# Side-chain replacements in an antibody against a MarR family regulator

The target is a DNA-binding MarR family transcriptional regulator from Actinomycetes.

Target sequence: MTSLDGPFATTEQELADAASATDAASATDAGSAADARSAAAEAQALAERNLCGLVSALSRQIEQHVRERAVTLNLTAPQATALRELSAPLTMRDLADRMGCEPSNATFVIDRLEEQGLVERRPHPSDRRAKQLVLTSEGSALRERLLEILTEGSPMAGFSPQEQTLLQDLLQRALH

Starting antibody Fv, with heavy and light chains each numbered sequentially: VH: QVQLQESGPGLVKPSETLSLTCTVSGFLISNYSYHWVRQAPGKGLEWLGVIDYGGYSSYNTPFTSRLTISVDTSKNQFSLKLSSVTAADTAVYYCARGDPSPLSHWGQGTLVTVSS VL: EIVLTQSPDFQSVTPKEKVTITCRASQSIIDDLHWYQQKPDQSPKLLIKHASTLQSGIPSRFSGSGSGTDFTLTINSLEAEDAATYYCQQYDGLPMTFGQGTKLEIK

This is the structural model for those sequences.
Amino acid sequence: MTSLDGPFATTEQELADAASATDAASATDAGSAADARSAAAEAQALAERNLCGLVSALSRQIEQHVRERAVTLNLTAPQATALRELSAPLTMRDLADRMGCEPSNATFVIDRLEEQGLVERRPHPSDRRAKQLVLTSEGSALRERLLEILTEGSPMAGFSPQEQTLLQDLLQRALH
Amino acid sequence: QVQLQESGPGLVKPSETLSLTCTVSGFLISNYSYHWVRQAPGKGLEWLGVIDYGGYSSYNTPFTSRLTISVDTSKNQFSLKLSSVTAADTAVYYCARGDPSPLSHWGQGTLVTVSS
Amino acid sequence: EIVLTQSPDFQSVTPKEKVTITCRASQSIIDDLHWYQQKPDQSPKLLIKHASTLQSGIPSRFSGSGSGTDFTLTINSLEAEDAATYYCQQYDGLPMTFGQGTKLEIK
């Protein structure tokens, strides 16, 4: 398992050093204003990289949380992810997009779930070349259990309701 | 303790757009699908469409040209817009949560009358 | 589109009787059949999911059976509060559809 100490391990000292170096270079009214704007742009870029690193680390923590909980239900992490995402009838492509994987990987996962009697393929009502993936009654029951245990101790549990709402809004904007 | 509540104008003029919002409380809208179902006075239940948190949506065939269902996750709401309404669109409109096939939670319903 | 046909459309019943309502699907929906109760001026309430699973909080006098195309809702020992309209629903295929309803009234 790799650590999160890559390029996003930027410290406040690195940001402070960049600002300090810029201040030392400023000498004229026009030159000072340009140098200050350049230092601010560099500081903003470093902050954005750090934020991206934090989001990536959170994503990995969420994946680990899913894996740890899935084992208690005799599911692999991809199987648990597939069940969680089946909140509606989906095509294989829709599911693969939600899982962040190629359709062939989603197909393998669905084959296992279908073998366990948890998911079925149904004809798509408007696209003859596609099947809809739907939960069986057993699959629905297992999904309910999965959603319950995923909520407990989640990486998001440390936020107030107001903080969760704000984070949700900010993430939605970033994903455009 | 999930609760759903419909809101919007109770009277809409013919040819205009019917607009309703369903507010989900006690729970953030995630991992579930949300449906609009209507019931004309004295009639049965008619499914209009579904939307889920991940952006999947589907509309009942008679409504595909007039209906838009959308979600606003920051407000924990989903909404319905039905354009070019007529008196035939007078009904009680319900929002409901899917699980995913049975509709486990329903709003109280709101009557929308289409009249001049 | 999958058509659900309920029978009967209307039934006048006496308390403590056993009542059965049927729902027939125009094609197999396996067990994706759900039952709702709707009292006057109220929203529908889920009773039975996946043909036979009793929803939490629903009295045990309600039960469901069937698979494929033929489904039955049973109320053992009817109570006065069970006077309502009952609907079946499927979502095995798009669009989601409901049966036309069965109204139960108390004699």

All structures and binding outcomes here are computed predictions, and none has been measured.

## Trial 1: heavy Tyr32Met

Heavy Tyr32, in CDR-H1, rests against target Leu147. Does replacing it with methionine make a weaker binder?

Yes, a far weaker one is predicted, with no reliable placement on the target. A flexible side chain may be a poor substitute for a flat ring against this leucine.

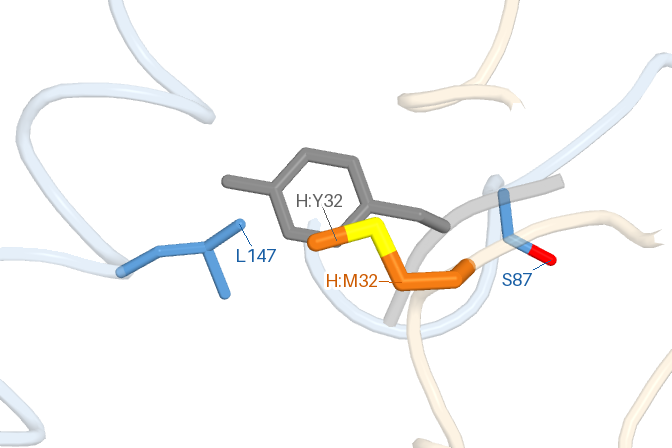
Heavy Tyr32Met near target Ser87 and Leu147, with the old side chain gray, the new one orange and target residues blue. Dashes in these pictures mark polar contacts in a single prediction; a bond that most other predictions lack is treated as absent in the text.

## Trial 2: heavy Tyr56Asn and light Asp92Met

Heavy Tyr56 covers target loop residues Ala88, Pro89 and Leu90, while light Asp92 forms a salt bridge with target Arg122. How is binding affected by asparagine and methionine in their respective places?

Very negatively, the prediction says, and the binding position becomes uncertain. Losing the ring, the charge pair or both could be responsible.

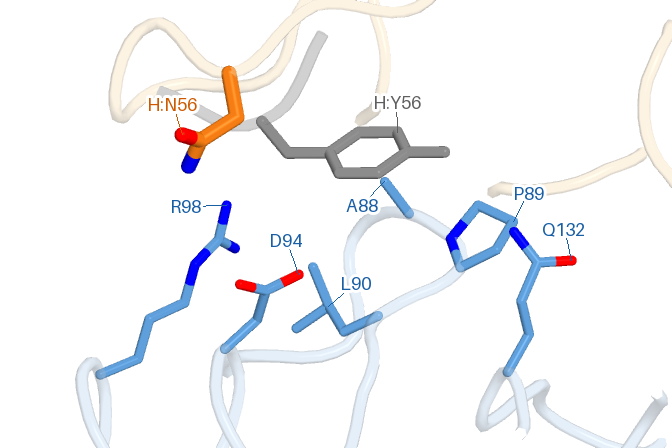
Heavy Tyr56Asn, laid onto the earlier pose, near target Ala88, Pro89 and Leu90.

## Trial 3: light Asp31Gly

Light Asp31, in CDR-L1, hydrogen-bonds to target Ser137. Is there any binding penalty from glycine here?

Yes, a penalty is predicted, and the complex cannot be modelled with confidence. In this setting, perhaps nothing makes up for the missing side chain.

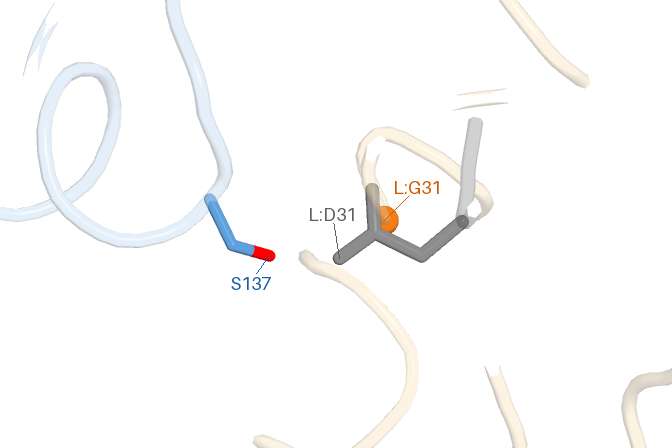
Light Asp31Gly beside target Ser137.

## Trial 4: light Leu94Ile

Light Leu94, in CDR-L3, lies against target Pro125. Would isoleucine weaken binding?

No, predicted binding is about equivalent. Isoleucine meets the same proline, probably because its size and hydrophobicity resemble leucine's. The starting design remains the running best.

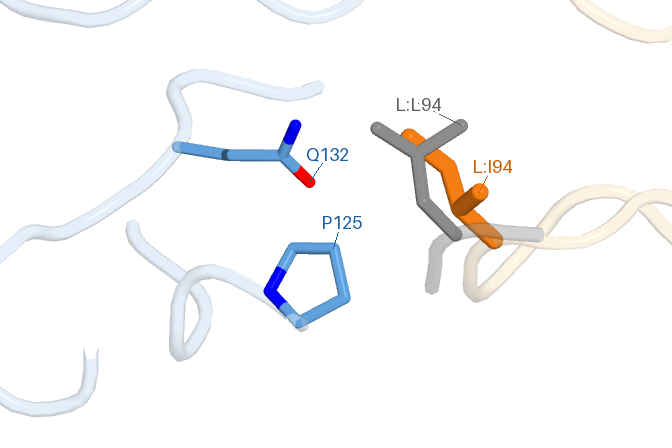
Light Leu94Ile near target Pro125 and Gln132.

## Trial 5: heavy Tyr53Ser and light Asp31Ile

Heavy Tyr53, in CDR-H2, has no consistent target partner, whereas light Asp31 bonds to target Ser137. What do these replacements do to binding?

They lower predicted binding sharply, leaving no dependable pose. Isoleucine's side chain cannot hydrogen-bond, and the tyrosine may support its own loop, but the effects cannot be separated.

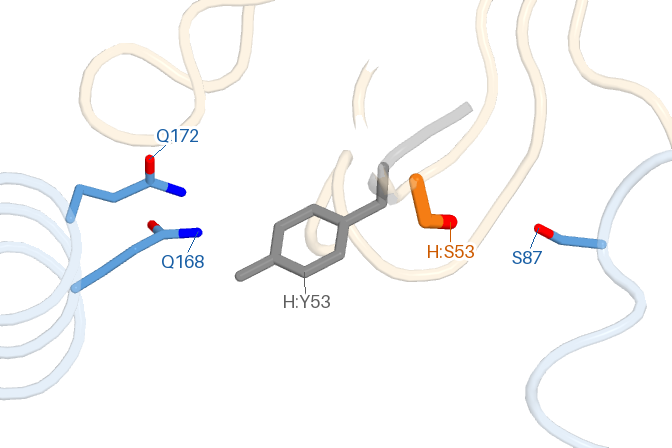
Heavy Tyr53Ser, laid onto the earlier pose, with target Ser87, Gln168 and Gln172.

## Trial 6: heavy Asp52Asn and light Leu94Ala

Heavy Asp52 hydrogen-bonds to target Ser87, touches target Ala88 and forms a salt bridge with target Arg98. Light Leu94 meets target Pro125. Do asparagine and alanine carry a binding penalty?

Yes, a large predicted one, with no trustworthy placement. Asparagine keeps aspartate's shape without its charge, and alanine offers less nonpolar surface than leucine. Either loss might matter.

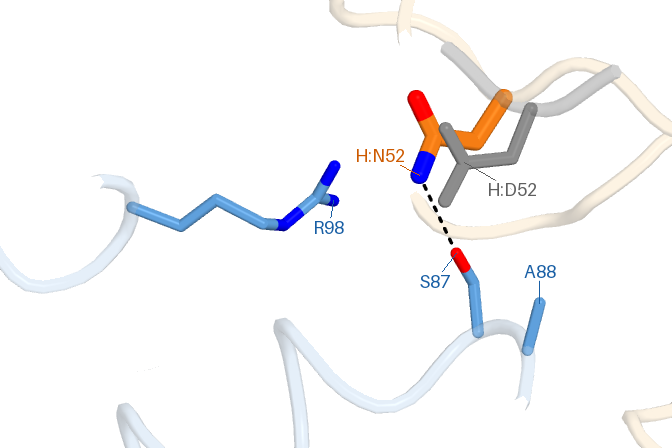
Heavy Asp52Asn near target Ser87, Ala88 and Arg98.

## Trial 7: heavy Gly55Ser and heavy Tyr56Lys

In CDR-H2, heavy Gly55 grazes target Arg98, and heavy Tyr56 lies across target Ala88, Pro89 and Leu90. Is the binder weaker with serine and lysine?

Yes, it is predicted to be much weaker, and its position is unresolved. Lysine may cover the loop poorly and repel the nearby arginine, while serine may strain a turn suited to glycine.

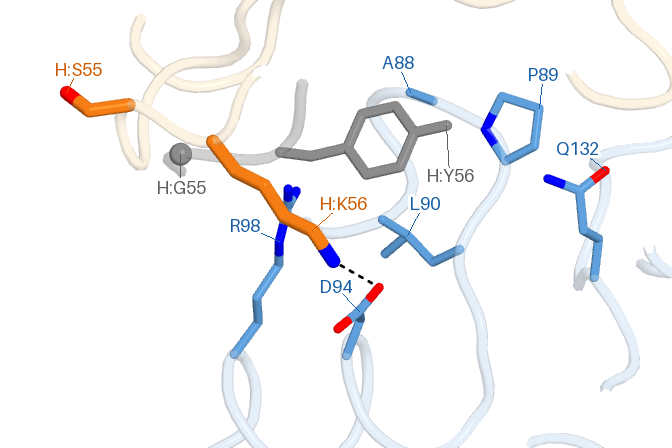
Heavy Gly55Ser and Tyr56Lys near target Ala88, Pro89, Leu90 and Arg98.

## Trial 8: heavy Ser33Asp

Heavy Ser33, in CDR-H1, hydrogen-bonds to the backbone of target Ser87. How does binding respond to aspartate?

Very badly in the prediction, which yields no convincing complex. A larger, charged group is probably hard to bury against this backbone.

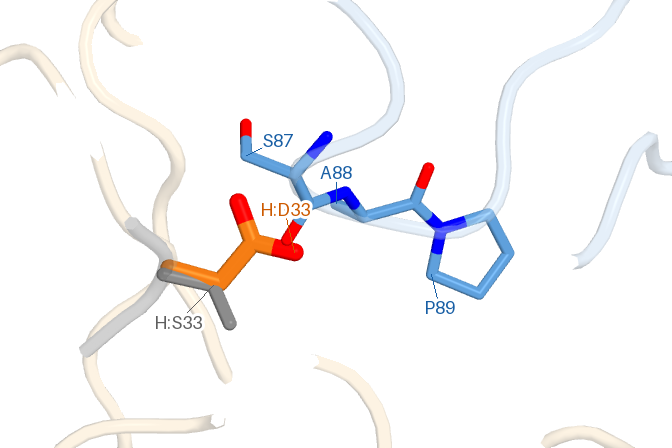
Heavy Ser33Asp, laid onto the earlier pose, beside target Ser87, Ala88 and Pro89.

## Trial 9: heavy Asp52Tyr and heavy Pro100Tyr

Heavy Asp52 engages target Ser87, Ala88 and Arg98, and heavy Pro100, in CDR-H3, sits against target Leu135. Is there a cost to tyrosine at both positions?

Yes, the computed cost to binding is severe, and no clear pose emerges. The salt-bridging charge and proline's rigidity both disappear, and either bulky ring could crowd the interface.

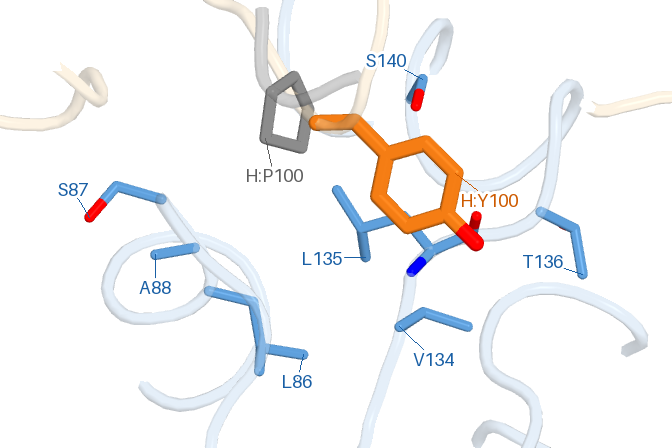
Heavy Pro100Tyr, laid onto the earlier pose, near target Ser87, Val134 and Leu135.

## Trial 10: heavy Asp52Ser and heavy Tyr56Trp

Both residues contact the target loop around Ala88, and heavy Asp52 also pairs with target Arg98. Do serine and tryptophan make a weaker binder?

Yes, far weaker by prediction, with an uncertain placement. Serine cannot form the salt bridge, and tryptophan may be too large, though neither is tested alone. The running best is still the starting design.

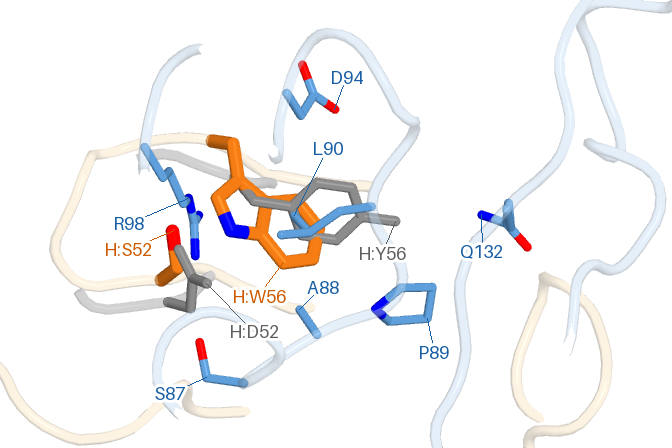
Heavy Asp52Ser and Tyr56Trp, laid onto the earlier pose, near target Ser87, Ala88, Pro89 and Arg98.

## Trial 11: heavy Ser30Arg and heavy Asp99Asn

Heavy Ser30, in CDR-H1, makes no lasting target contact. Heavy Asp99, in CDR-H3, sits near target Glu144, another negative charge. How is binding affected by arginine and asparagine?

Positively, according to the prediction, and both enter the running best. Heavy Arg30 forms a salt bridge with target Glu85. Heavy Asn99 hydrogen-bonds to target Arg143 and, through its backbone, to target Ser140.

Elsewhere, heavy Asn31 gains a bond to the backbone of target Arg84, heavy Ser33 loses its bond to target Ser87, and light His50 leaves target Ser137. Relief of charge repulsion plausibly helps, but neither replacement can take sole credit.

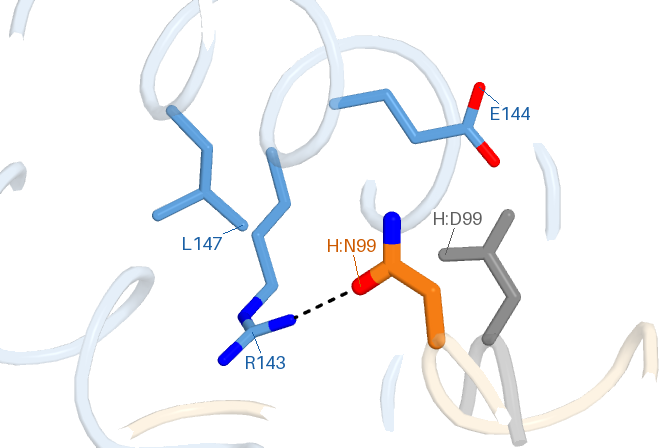
Heavy Asp99Asn near target Arg143, Glu144 and Leu147.

## Trial 12: heavy Arg30Leu

Heavy Arg30 now pairs with target Glu85. Is there any binding penalty from leucine?

None; a bonus is predicted, and this becomes the running best. Leucine has no stable target contact, while light His50 returns to target Ser137. The contacts do not readily explain the gain, but the salt bridge appears dispensable.

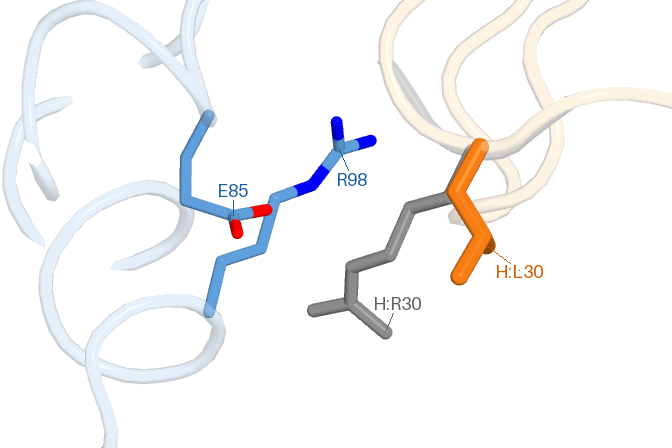
Heavy Arg30Leu with target Glu85 and Arg98.

## Trial 13: light Asp31Gly and light Leu94Tyr

Light Asp31 bonds to target Ser137, and light Leu94 touches target Pro125. Do glycine and tyrosine together weaken the binder?

No, it is in fact predicted to be stronger, and both join the running best. Light Gly31 bonds to target Ser137 backbone to backbone, and light Tyr94 rests on target Pro89. Light Asp32 now touches and hydrogen-bonds to target Ser137, and light Ile30 reaches target Glu120. Heavy Asn99 loses its bond to target Ser140, and light His50 again leaves target Ser137.

Glycine may let CDR-L1 settle closer. Because it hurts on its own in trial 3, any benefit probably depends on the tyrosine or the heavy-chain replacements.

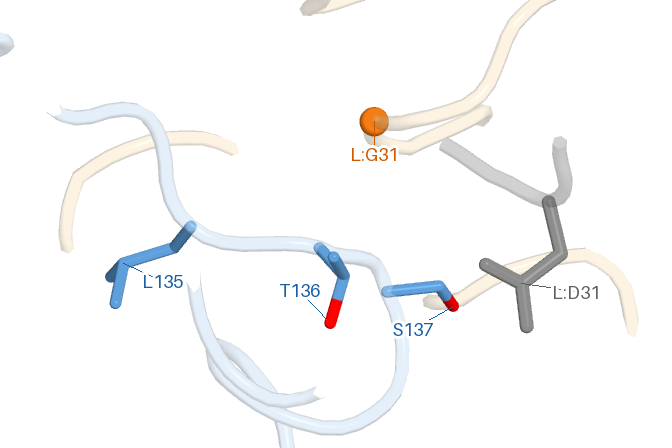
Light Asp31Gly near target Leu135, Thr136 and Ser137, with the old binder laid onto the new pose.

## Trial 14: light Tyr91Arg and light Tyr94Asn

In CDR-L3, light Tyr91 only brushes target Ala88, Pro89 and Val134, while light Tyr94 leans on that proline. What happens to binding with arginine and asparagine?

Predicted binding falls, so the running best stands. Light Arg91 contacts target Pro89, and light Asn94 meets target Pro125. Light Gly31 and Asp32 lose their hold on target Ser137, although light His50 regains contact there. Changing this loop may unsettle the neighboring CDR-L1.

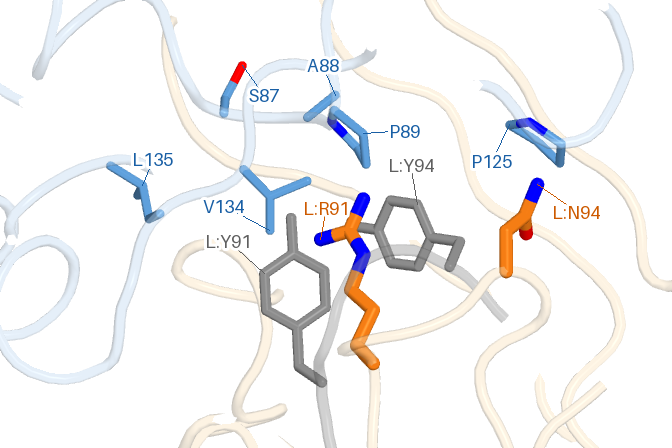
Light Tyr91Arg and Tyr94Asn near target Ala88, Pro89, Pro125 and Val134.

## Trial 15: light Asp32Ala

Light Asp32 sits against target Ser137 and hydrogen-bonds to it. Does alanine bring a binding penalty?

Yes, the prediction shows one, and aspartate stays. Alanine finds no consistent partner, light Gly31 loses its bond to target Ser137, and light Ile30 leaves target Glu120. The aspartate seems to anchor this stretch of loop.

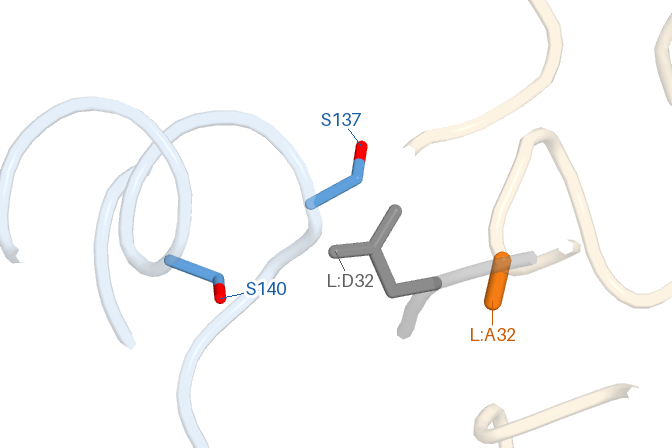
Light Asp32Ala near target Ser137 and Ser140.

## Trial 16: light Tyr91Arg

Light Tyr91 skims target Ala88, Pro89 and Val134. Does arginine make a weaker binder when light Tyr94 is kept?

Yes, weaker binding is predicted, and the replacement is dropped. Arginine only grazes target Pro89 and Val134. Heavy Tyr56 gains packing with target Leu90, as does light Asp92 with target Arg122. However, light Gly31 loses its bond to target Ser137, and target Glu144 loses its packing with light Lys49 and its bond with light His50. The tyrosine probably helps position the surrounding loops.

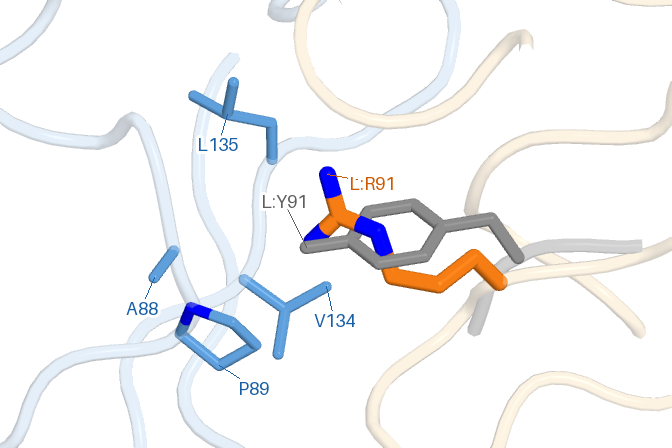
Light Tyr91Arg near target Ala88, Pro89, Val134 and Leu135.

## Trial 17: heavy Asn31Ile and light His50Ile

Heavy Asn31 nestles against target Arg84 and Leu147, bonds to the former's backbone and uses its own backbone to bond to target Arg143. Light His50 lies on target Ser140 and Ala141 and hydrogen-bonds to target Glu144. How is binding affected by isoleucine at both positions?

Very negatively in the prediction, with no credible pose, so the running best is unchanged. Lost side-chain hydrogen bonds or awkward branching at either position could explain it.

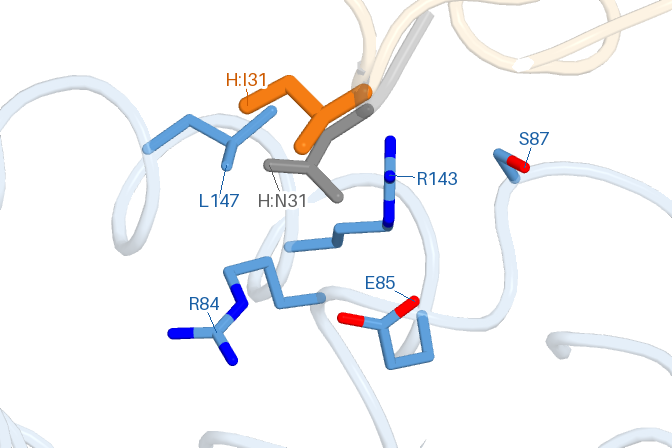
Heavy Asn31Ile near target Arg84, Arg143 and Leu147.

## What the predictions favor

The overall best is the design from trial 13, predicted to bind far better than the start. It carries heavy Ser30Leu and Asp99Asn with light Asp31Gly and Leu94Tyr.

Final sequence: VH: QVQLQESGPGLVKPSETLSLTCTVSGFLILNYSYHWVRQAPGKGLEWLGVIDYGGYSSYNTPFTSRLTISVDTSKNQFSLKLSSVTAADTAVYYCARGNPSPLSHWGQGTLVTVSS VL: EIVLTQSPDFQSVTPKEKVTITCRASQSIIGDLHWYQQKPDQSPKLLIKHASTLQSGIPSRFSGSGSGTDFTLTINSLEAEDAATYYCQQYDGYPMTFGQGTKLEIK

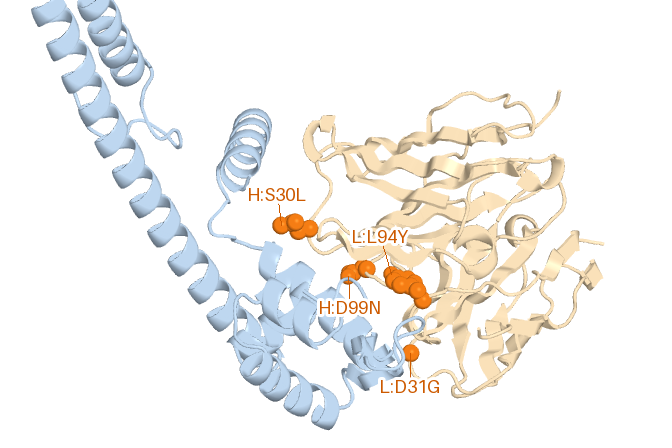
The final complex, with the target pale blue, the binder pale orange and side chains that differ from the start as orange spheres.

On the target's nonpolar patches, the predictions favor rings: heavy Tyr32 on target Leu147, heavy Tyr56 and light Tyr94 around target Pro89, and heavy Pro100 on target Leu135. Of these, only heavy Tyr32 is tested by a lone replacement.

At charged sites, they favor complementary partners. The acids heavy Asp52 and light Asp92 face target Arg98 and Arg122, respectively. Around target Glu144, the preferred set is positive light Lys49, hydrogen-bonding light His50 and neutral heavy Asn99. Compact hydrogen-bonding residues complete the fit, with heavy Asn31 at target Arg84 and light Asp32 at target Ser137. Light Gly31 is favored only alongside other replacements.

The predictions argue against aspartate at heavy 33, methionine at heavy 32, alanine at light 32, arginine at light 91 and, less certainly, an acid near target Glu144. They also give no automatic reward for a salt bridge: at heavy 30, leucine without a steady contact outperforms arginine paired with target Glu85.